# Nanobody design review: archaeal ParE toxin

The target is the ParE toxin of an archaeal type II toxin-antitoxin system, parDE.

Target sequence: MLLNIMYEIRSIPLFDDVFSKIIPLNKQDDFKRRILKLSENPYAGKPLGYKYLREIKLDKFRVYYMVFDKEVIVLLITVSDKKTQKKTIDFIKQNTHLFKEIVKNINNKGVM

Starting nanobody, numbered sequentially along the chain: QVQLVESGGGLAQAGGSLRLSCAASGRTDSVYVTAWFRQPPGKEREFVAAGIWLFDVTYYADSVKGRFTISRDNAKNTVYLQMNSLKPEDTAVYYCAASKSILFERSSDYAYWGQGTQVTVSS

This is the structural model for those sequences.
Amino acid sequence: MLLNIMYEIRSIPLFDDVFSKIIPLNKQDDFKRRILKLSENPYAGKPLGYKYLREIKLDKFRVYYMVFDKEVIVLLITVSDKKTQKKTIDFIKQNTHLFKEIVKNINNKGVM
Amino acid sequence: QVQLVESGGGLAQAGGSLRLSCAASGRTDSVYVTAWFRQPPGKEREFVAAGIWLFDVTYYADSVKGRFTISRDNAKNTVYLQMNSLKPEDTAVYYCAASKSILFERSSDYAYWGQGTQVTVSS
Repeated sequence: MLLNIMYEIRSIPLFDDVFSKIIPLNKQDDFKRRILKLSENPYAGKPLGYKYLREIKLDKFRVYYMVFDKEVIVLLITVSDKKTQKKTIDFIKQNTHLFKEIVKNINNKGVM
Repeated sequence: QVQLVESGGGLAQAGGSLRLSCAASGRTDSVYVTAWFRQPPGKEREFVAAGIWLFDVTYYADSVKGRFTISRDNAKNTVYLQMNSLKPEDTAVYYCAASKSILFERSSDYAYWGQGTQVTVSS
């Protein structure tokens, strides 16, 4: 039904570290499974001013990601709670060029 | 626009400890990443530790993991590097650096630098 293109889910170190720090351990596997559904529907999240910049809500947390149609990649950027949401969105918008460069270099071993 | 001043360097014995401070002033509300770099004698400047304070995450060079701790006192606009179990190889000029970039390992990613503080570890 929805199987036109499967996007590869990739993360940057910031995402991995924030996720492991703030998401309760007993919820991490469930949240990972819910995030992996973006592979089939990358535009499921709420747009954040740009079509390619999205958030999904998992309980009280927000996961921020970018969709790269040419590379067929979803890049996981970071996680926040509601209190830090605005500052997190502002940070991501100020650094979108960096995230685009990371995706362009992904077949070059993803060095940061 | 942002000034960084390091202090706390000096002479230590191997196995000892030192705590470096980096006091920030000016337009610090635009700083997302604060880091420590060091330049050993005759070597290039190398990454030591960084904090991305919006997300309360920290990163360390492999050579200092478990021995050094970066932290911040937001009320004083001051970042610290607690250096424990010091080795002669830790001898270097230590620099504080600050940036709006998420990349934290390359010195070219940082717009603001302190003048450095000397750390010397004797055997």

Every structure and outcome here is a computed prediction, not a laboratory measurement.

## Round 1: L54T, V57G

Both substitutions fall in the binder's CDR2, where L54 rests against target K87 and F91, and V57 against target D17 and V18. Engineered into the starting design, the pair greatly loosens predicted binding. No reliable pose emerges. Both changes remove nonpolar surface, a plausible cause, though their effects cannot be separated. The starting design remains the parent.

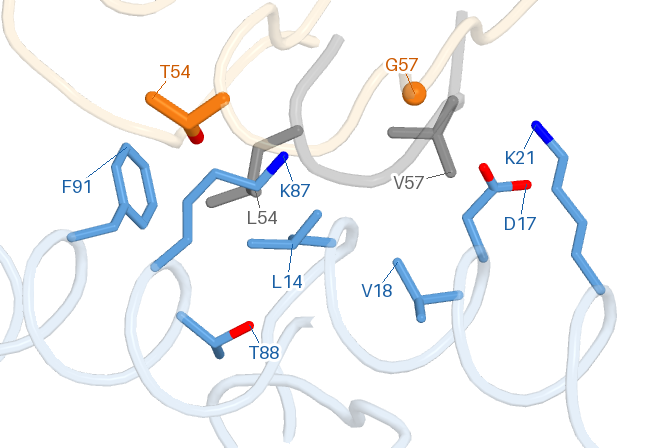
L54T and V57G near target D17, V18, K87 and F91, with old side chains in gray, new ones in orange and target residues in blue. In every panel, a dashed line is a polar contact in that particular model; the description keeps to bonds found in a majority of the models.

## Round 2: Y32D, F55G, D56Y

Binder Y32, in CDR1, contacts target F91 and hydrogen-bonds to Q94. In CDR2, F55 nestles among target L14, V18, T78, T88 and F91, while D56 forms a salt bridge with target K21. I'd call this set a heavy loser for predicted binding, and it is dropped. The model cannot place the binder confidently. Losing both original aromatic rings and the charge pair probably costs too much.

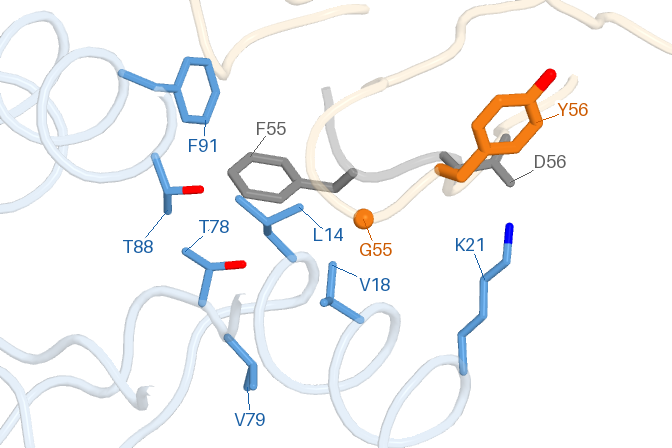
F55G and D56Y near target L14, V18, K21, T78 and F91.

## Round 3: L103W

Binder L103, in CDR3, lies against target L98. The change to tryptophan seems to hurt predicted binding, so the parent stands. W103 contacts target I102 instead of L98, suggesting that the bulky ring cannot reproduce the close fit between the leucines.

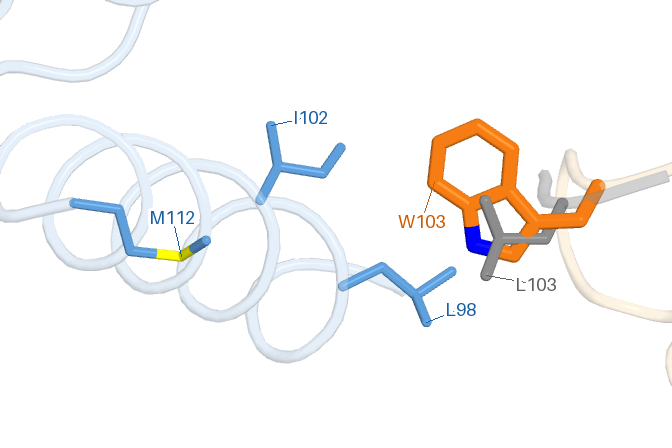
L103W near target L98, I102 and M112.

## Round 4: Y32H, S101M

Binder Y32 engages target F91 and Q94, while S101 in CDR3 only grazes target N95 and L98. With both substitutions, predicted engagement falls below the parent's, and neither is kept. The pose is uncertain. Histidine may cover F91 less well than tyrosine, but methionine could also be responsible.

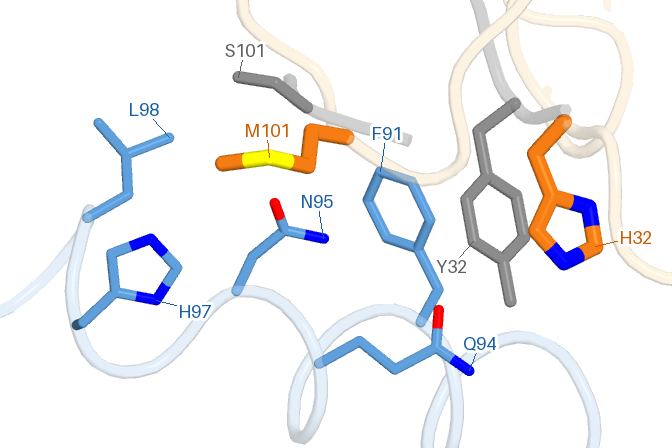
Y32H and S101M near target F91, Q94, N95 and L98.

## Round 5: V57M, S101Q, I102F

Binder V57 meets target D17 and V18, S101 skims target N95 and L98, and CDR3's I102 sits against target F91, L98 and F99. The predicted outcome is a less stable complex, leaving the parent in place.

F102 adds contact and a backbone hydrogen bond with target N95, while Q101 stays marginal. M57 trades target V18 for K21. Binder D56 loses its packing against K21, as does Y59 against D17, so disruption around CDR2 may outweigh the CDR3 gain.

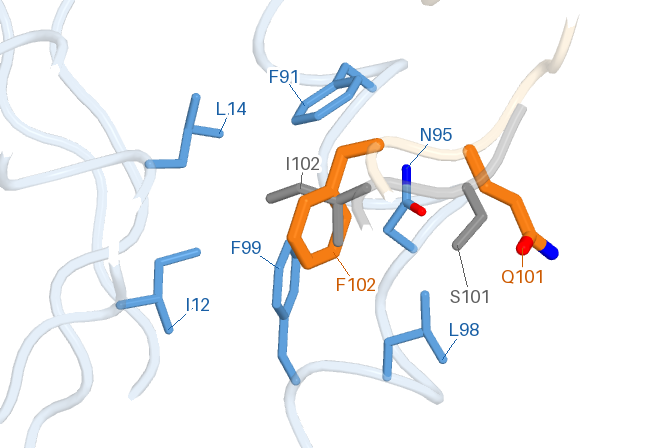
I102F and S101Q near target F91, N95, L98 and F99.

## Round 6: Y32L, I52K

Binder Y32 lies against target F91 and Q94, and I52 in CDR2 brushes target L14. These substitutions sharply weaken modelled binding and are discarded. No dependable pose is found. Leucine lacks tyrosine's ring and hydroxyl, and lysine brings charge toward a nonpolar patch; either could explain the result.

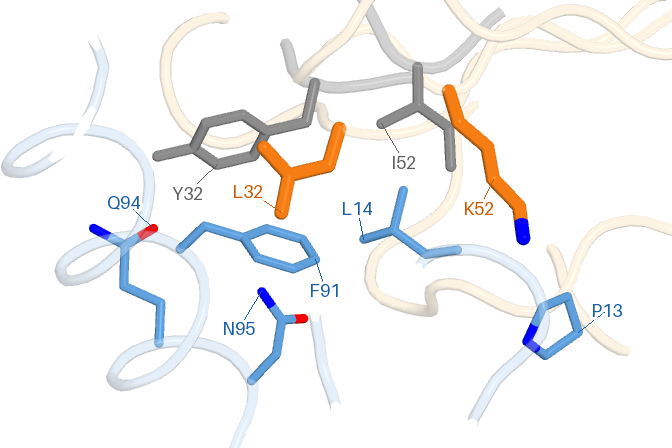
Y32L and I52K near target L14, F91 and Q94.

## Round 7: S30N, L54I, I102P

Binder S30, in CDR1, has no lasting target contact. L54 meets target K87 and F91, and binder I102 meets target F91, L98 and F99. I'd rate the combination a loser for predicted binding, so the parent holds.

N30 reaches target Q94, and P102 keeps isoleucine's partners while adding N95. I54, however, loses F91 and only skims K87 and T88. Its branching close to the backbone may fit poorly, although this round does not isolate it.

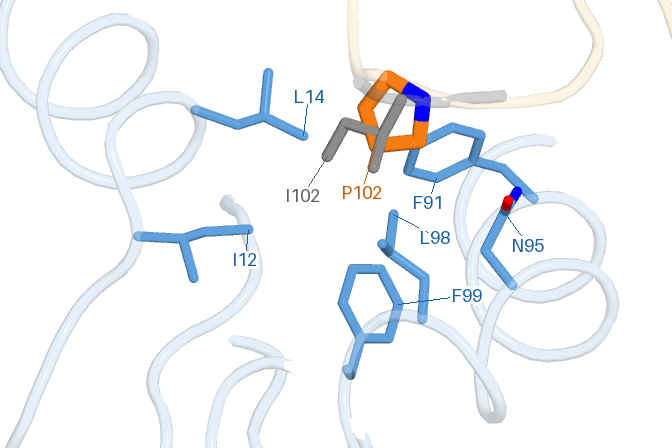
I102P near target F91, N95, L98 and F99.

## Round 8: Y32M, I102L, L103F

Binder Y32 touches target F91 and Q94, while binder I102 and L103 both lean on target L98, with I102 also reaching F91 and F99. The changes seem to hurt predicted binding and are not retained.

M32 keeps F91 but loses Q94. L102 keeps F91 and F99 but loses L98, and F103 shifts to target I102, as tryptophan did. Giving up L98 and Q94 is a likely cost.

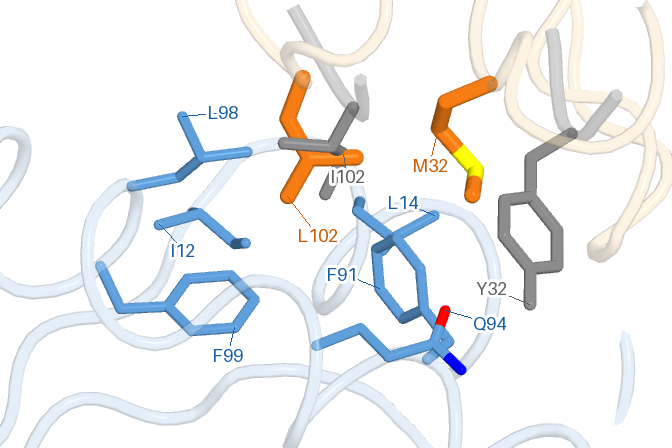
I102L and Y32M near target F91, Q94, L98 and F99.

## Round 9: S30N, V57L

Binder S30 makes no consistent contact, and V57 sits against target D17 and V18. Predicted engagement improves with this pair, which becomes the new parent.

N30 hydrogen-bonds to target Q94, plausibly because its amide reaches farther than serine's hydroxyl. L57 contacts D17 but not V18. The hydrogen bond is an appealing explanation, but either substitution may contribute.

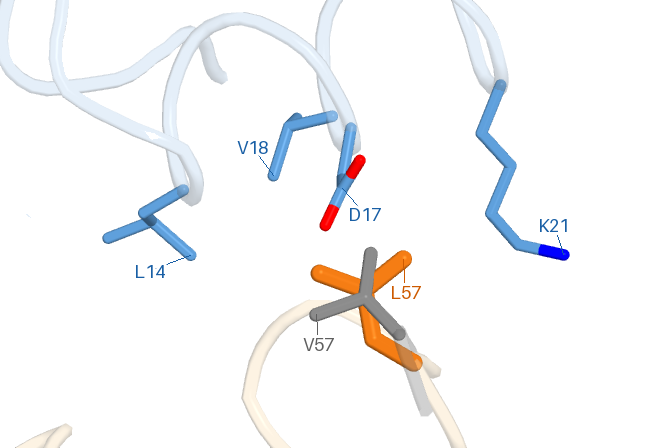
V57L near target L14, D17, V18 and K21.

## Round 10: T34M, I102P, R106K

Binder T34 in CDR1 and R106 in CDR3 have no stable target contacts. In this parent, binder I102 touches target L14, F91 and L98. The computed outcome is a complex of about the same stability, so the parent is unchanged.

M34 and K106 also stay clear of the target. P102 retains F91 and L98 but not L14, and binder D56 loses its packing against target K21. These losses appear minor or are offset.

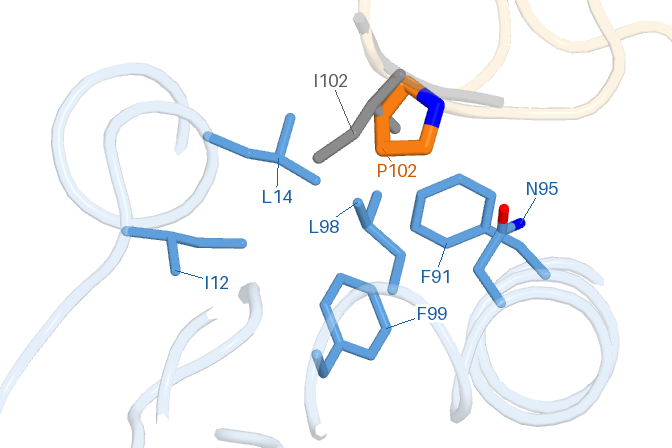
I102P near target L14, F91 and L98.

## Round 11: L57V, I102P, F104Y

Binder L57 contacts target D17, binder I102 contacts target L14, F91 and L98, and F104 in CDR3 has no steady partner. Built into the parent, the set loosens predicted binding and is dropped.

V57 only brushes D17, V18 and K21, and Y104 remains unengaged. P102 meets F91, N95 and F99 but misses L98. Binder D56 and K100 gain backbone hydrogen bonds to target K21 and N95, respectively, which apparently cannot make up for the poorer packing.

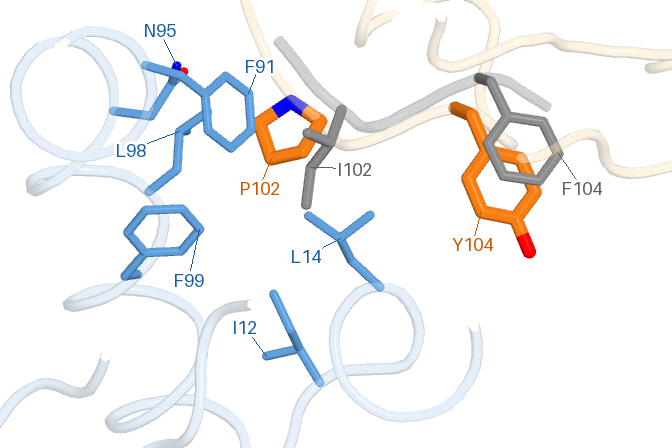
I102P and F104Y near target F91, N95, L98 and F99.

## Round 12: V31I, I102P

Binder V31, in CDR1, has no persistent target contact, while binder I102 rests on target L14, F91 and L98. I'd call the pair roughly neutral for predicted binding, and the parent stays.

I31 makes no steady contact either. P102 holds F91 and L98, and binder K100 gains a backbone hydrogen bond to target N95, perhaps balancing the loss of L14.

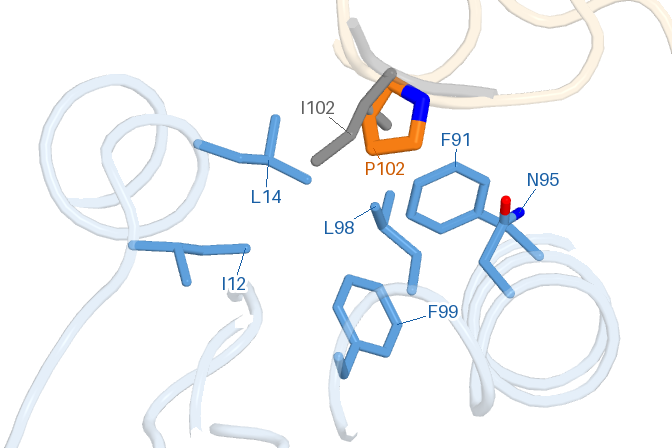
I102P beside target L14, F91, N95 and L98.

## Round 13: V31I, I52L, I102P

Neither binder V31 nor I52 consistently touches the target in this parent, and binder I102 meets target L14, F91 and L98. The changes seem to help predicted binding, and all three carry forward.

I31, P102 and K100 behave as in round 12. L52 now grazes target L14, while binder F55 loses target T88. Only I52L distinguishes the two rounds, so it earns the credit in this background. So light a contact explains little; leucine may also help CDR2 settle.

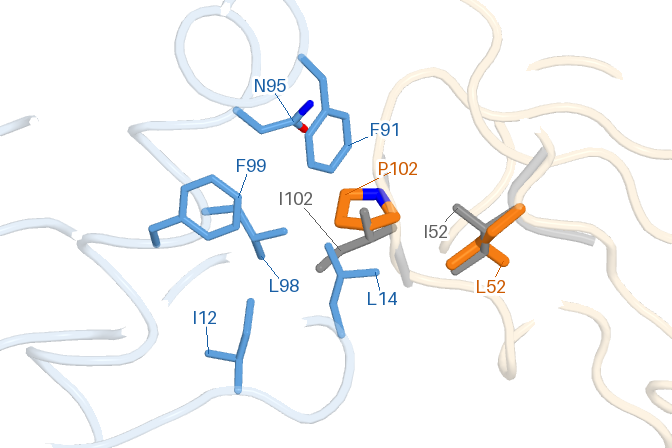
I102P and I52L with target L14, F91 and L98.

## Round 14: L103G

Binder L103 sits against target L98. With glycine there, predicted engagement drops far below the parent's, and leucine is retained. G103 has no lasting target contact. Removing the side chain probably sacrifices hydrophobic burial and may make CDR3 more flexible.

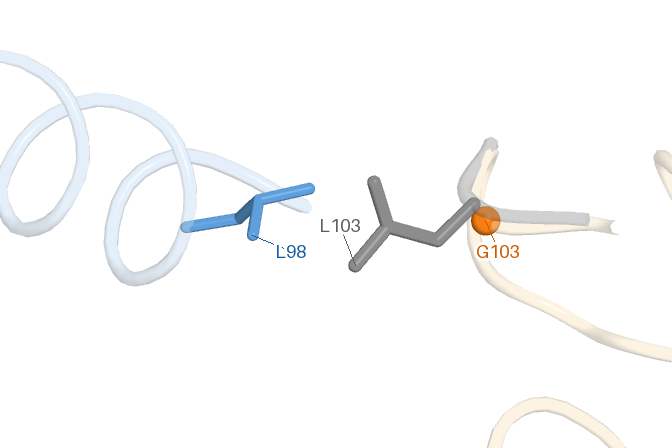
L103G beside target L98.

## Round 15: L54Y

Binder L54 lies against target K87 and F91. The predicted outcome of L54Y is a strongly destabilized complex, so the parent stands. The model finds no trustworthy pose. Tyrosine is probably too large here, and the earlier threonine and isoleucine variants, though combined with other changes, also fit a preference for leucine's shape.

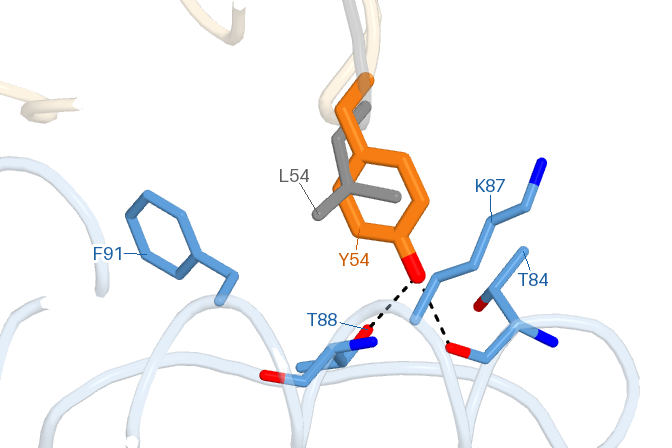
L54Y near target T84, K87, T88 and F91.

## Round 16: V33T

Binder V33, in CDR1, has no steady target contact. Introduced into the parent, V33T tightens predicted binding and is carried forward.

T33 has no steady contact either, and binder N30 loses its hydrogen bond to target Q94, so the contacts do not explain the gain. Replacing a methyl with a hydroxyl might influence how the loop sits.

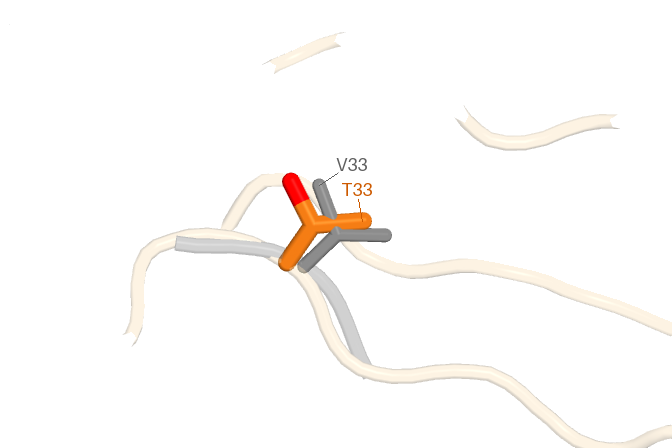
V33T, with no target residue close enough to be drawn.

## Round 17: P102I

Binder P102 rests on target F91 and L98, and this substitution restores the starting residue. I'd call P102I a loser for predicted binding, so proline stays.

Isoleucine keeps both partners and adds target L14, so extra contact alone is not enough. Proline may hold CDR3 in a useful shape, a benefit that could depend on its surroundings, since several earlier proline variants show no gain.

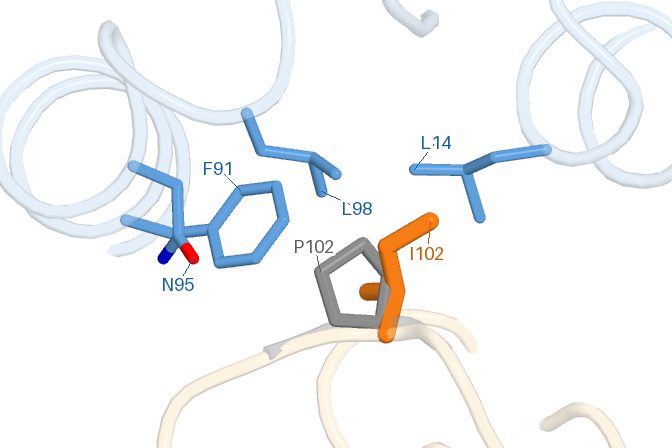
P102I near target L14, F91, N95 and L98.

## The best design and what the predictions favor

The round 16 design is the best overall, carrying S30N, V31I, V33T, I52L, V57L and I102P. Its interface is confidently modelled, and its predicted binding is far better than the starting design's.

Final sequence: QVQLVESGGGLAQAGGSLRLSCAASGRTDNIYTTAWFRQPPGKEREFVAAGLWLFDLTYYADSVKGRFTISRDNAKNTVYLQMNSLKPEDTAVYYCAASKSPLFERSSDYAYWGQGTQVTVSS

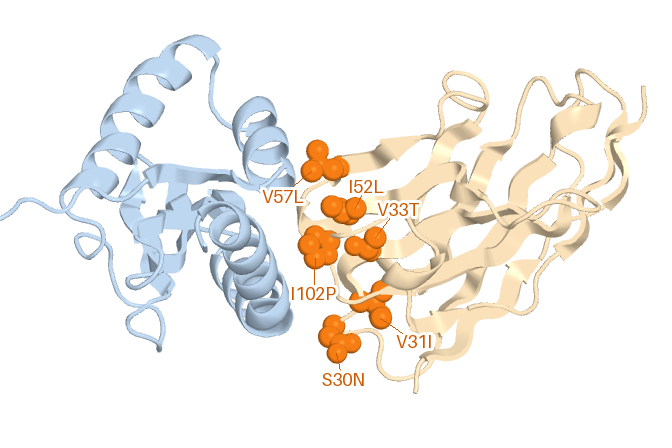
The whole final complex, with the target pale blue, the binder pale orange and side chains that differ from the start as orange spheres.

The predictions favor close nonpolar packing on a mostly helical target surface. Target F91 is central, surrounded by binder Y32, L54, F55 and P102. F55 also covers target L14, V18 and the strand residue T78, while P102 and L103 cover target L98. Leucine is favored at binder 54 and 103, and proline at 102 in the final context. Aromatic rings at 32 and 55 look worth keeping, although they are only replaced in combinations.

Polar contacts complete the modelled interface. Binder D56 supplies a negative charge for target K21, Y59 hydrogen-bonds to target D17 with L57 alongside, and K100 makes a backbone hydrogen bond to target N95. Hydrogen bonds to target Q94 appear dispensable. Leucine at binder 52 and threonine at 33 are favored despite little or no direct contact.

The predictions argue against aromatic replacements at binder 54 and 103, stripping interface side chains to glycine, and changes that pull CDR3 away from target L98.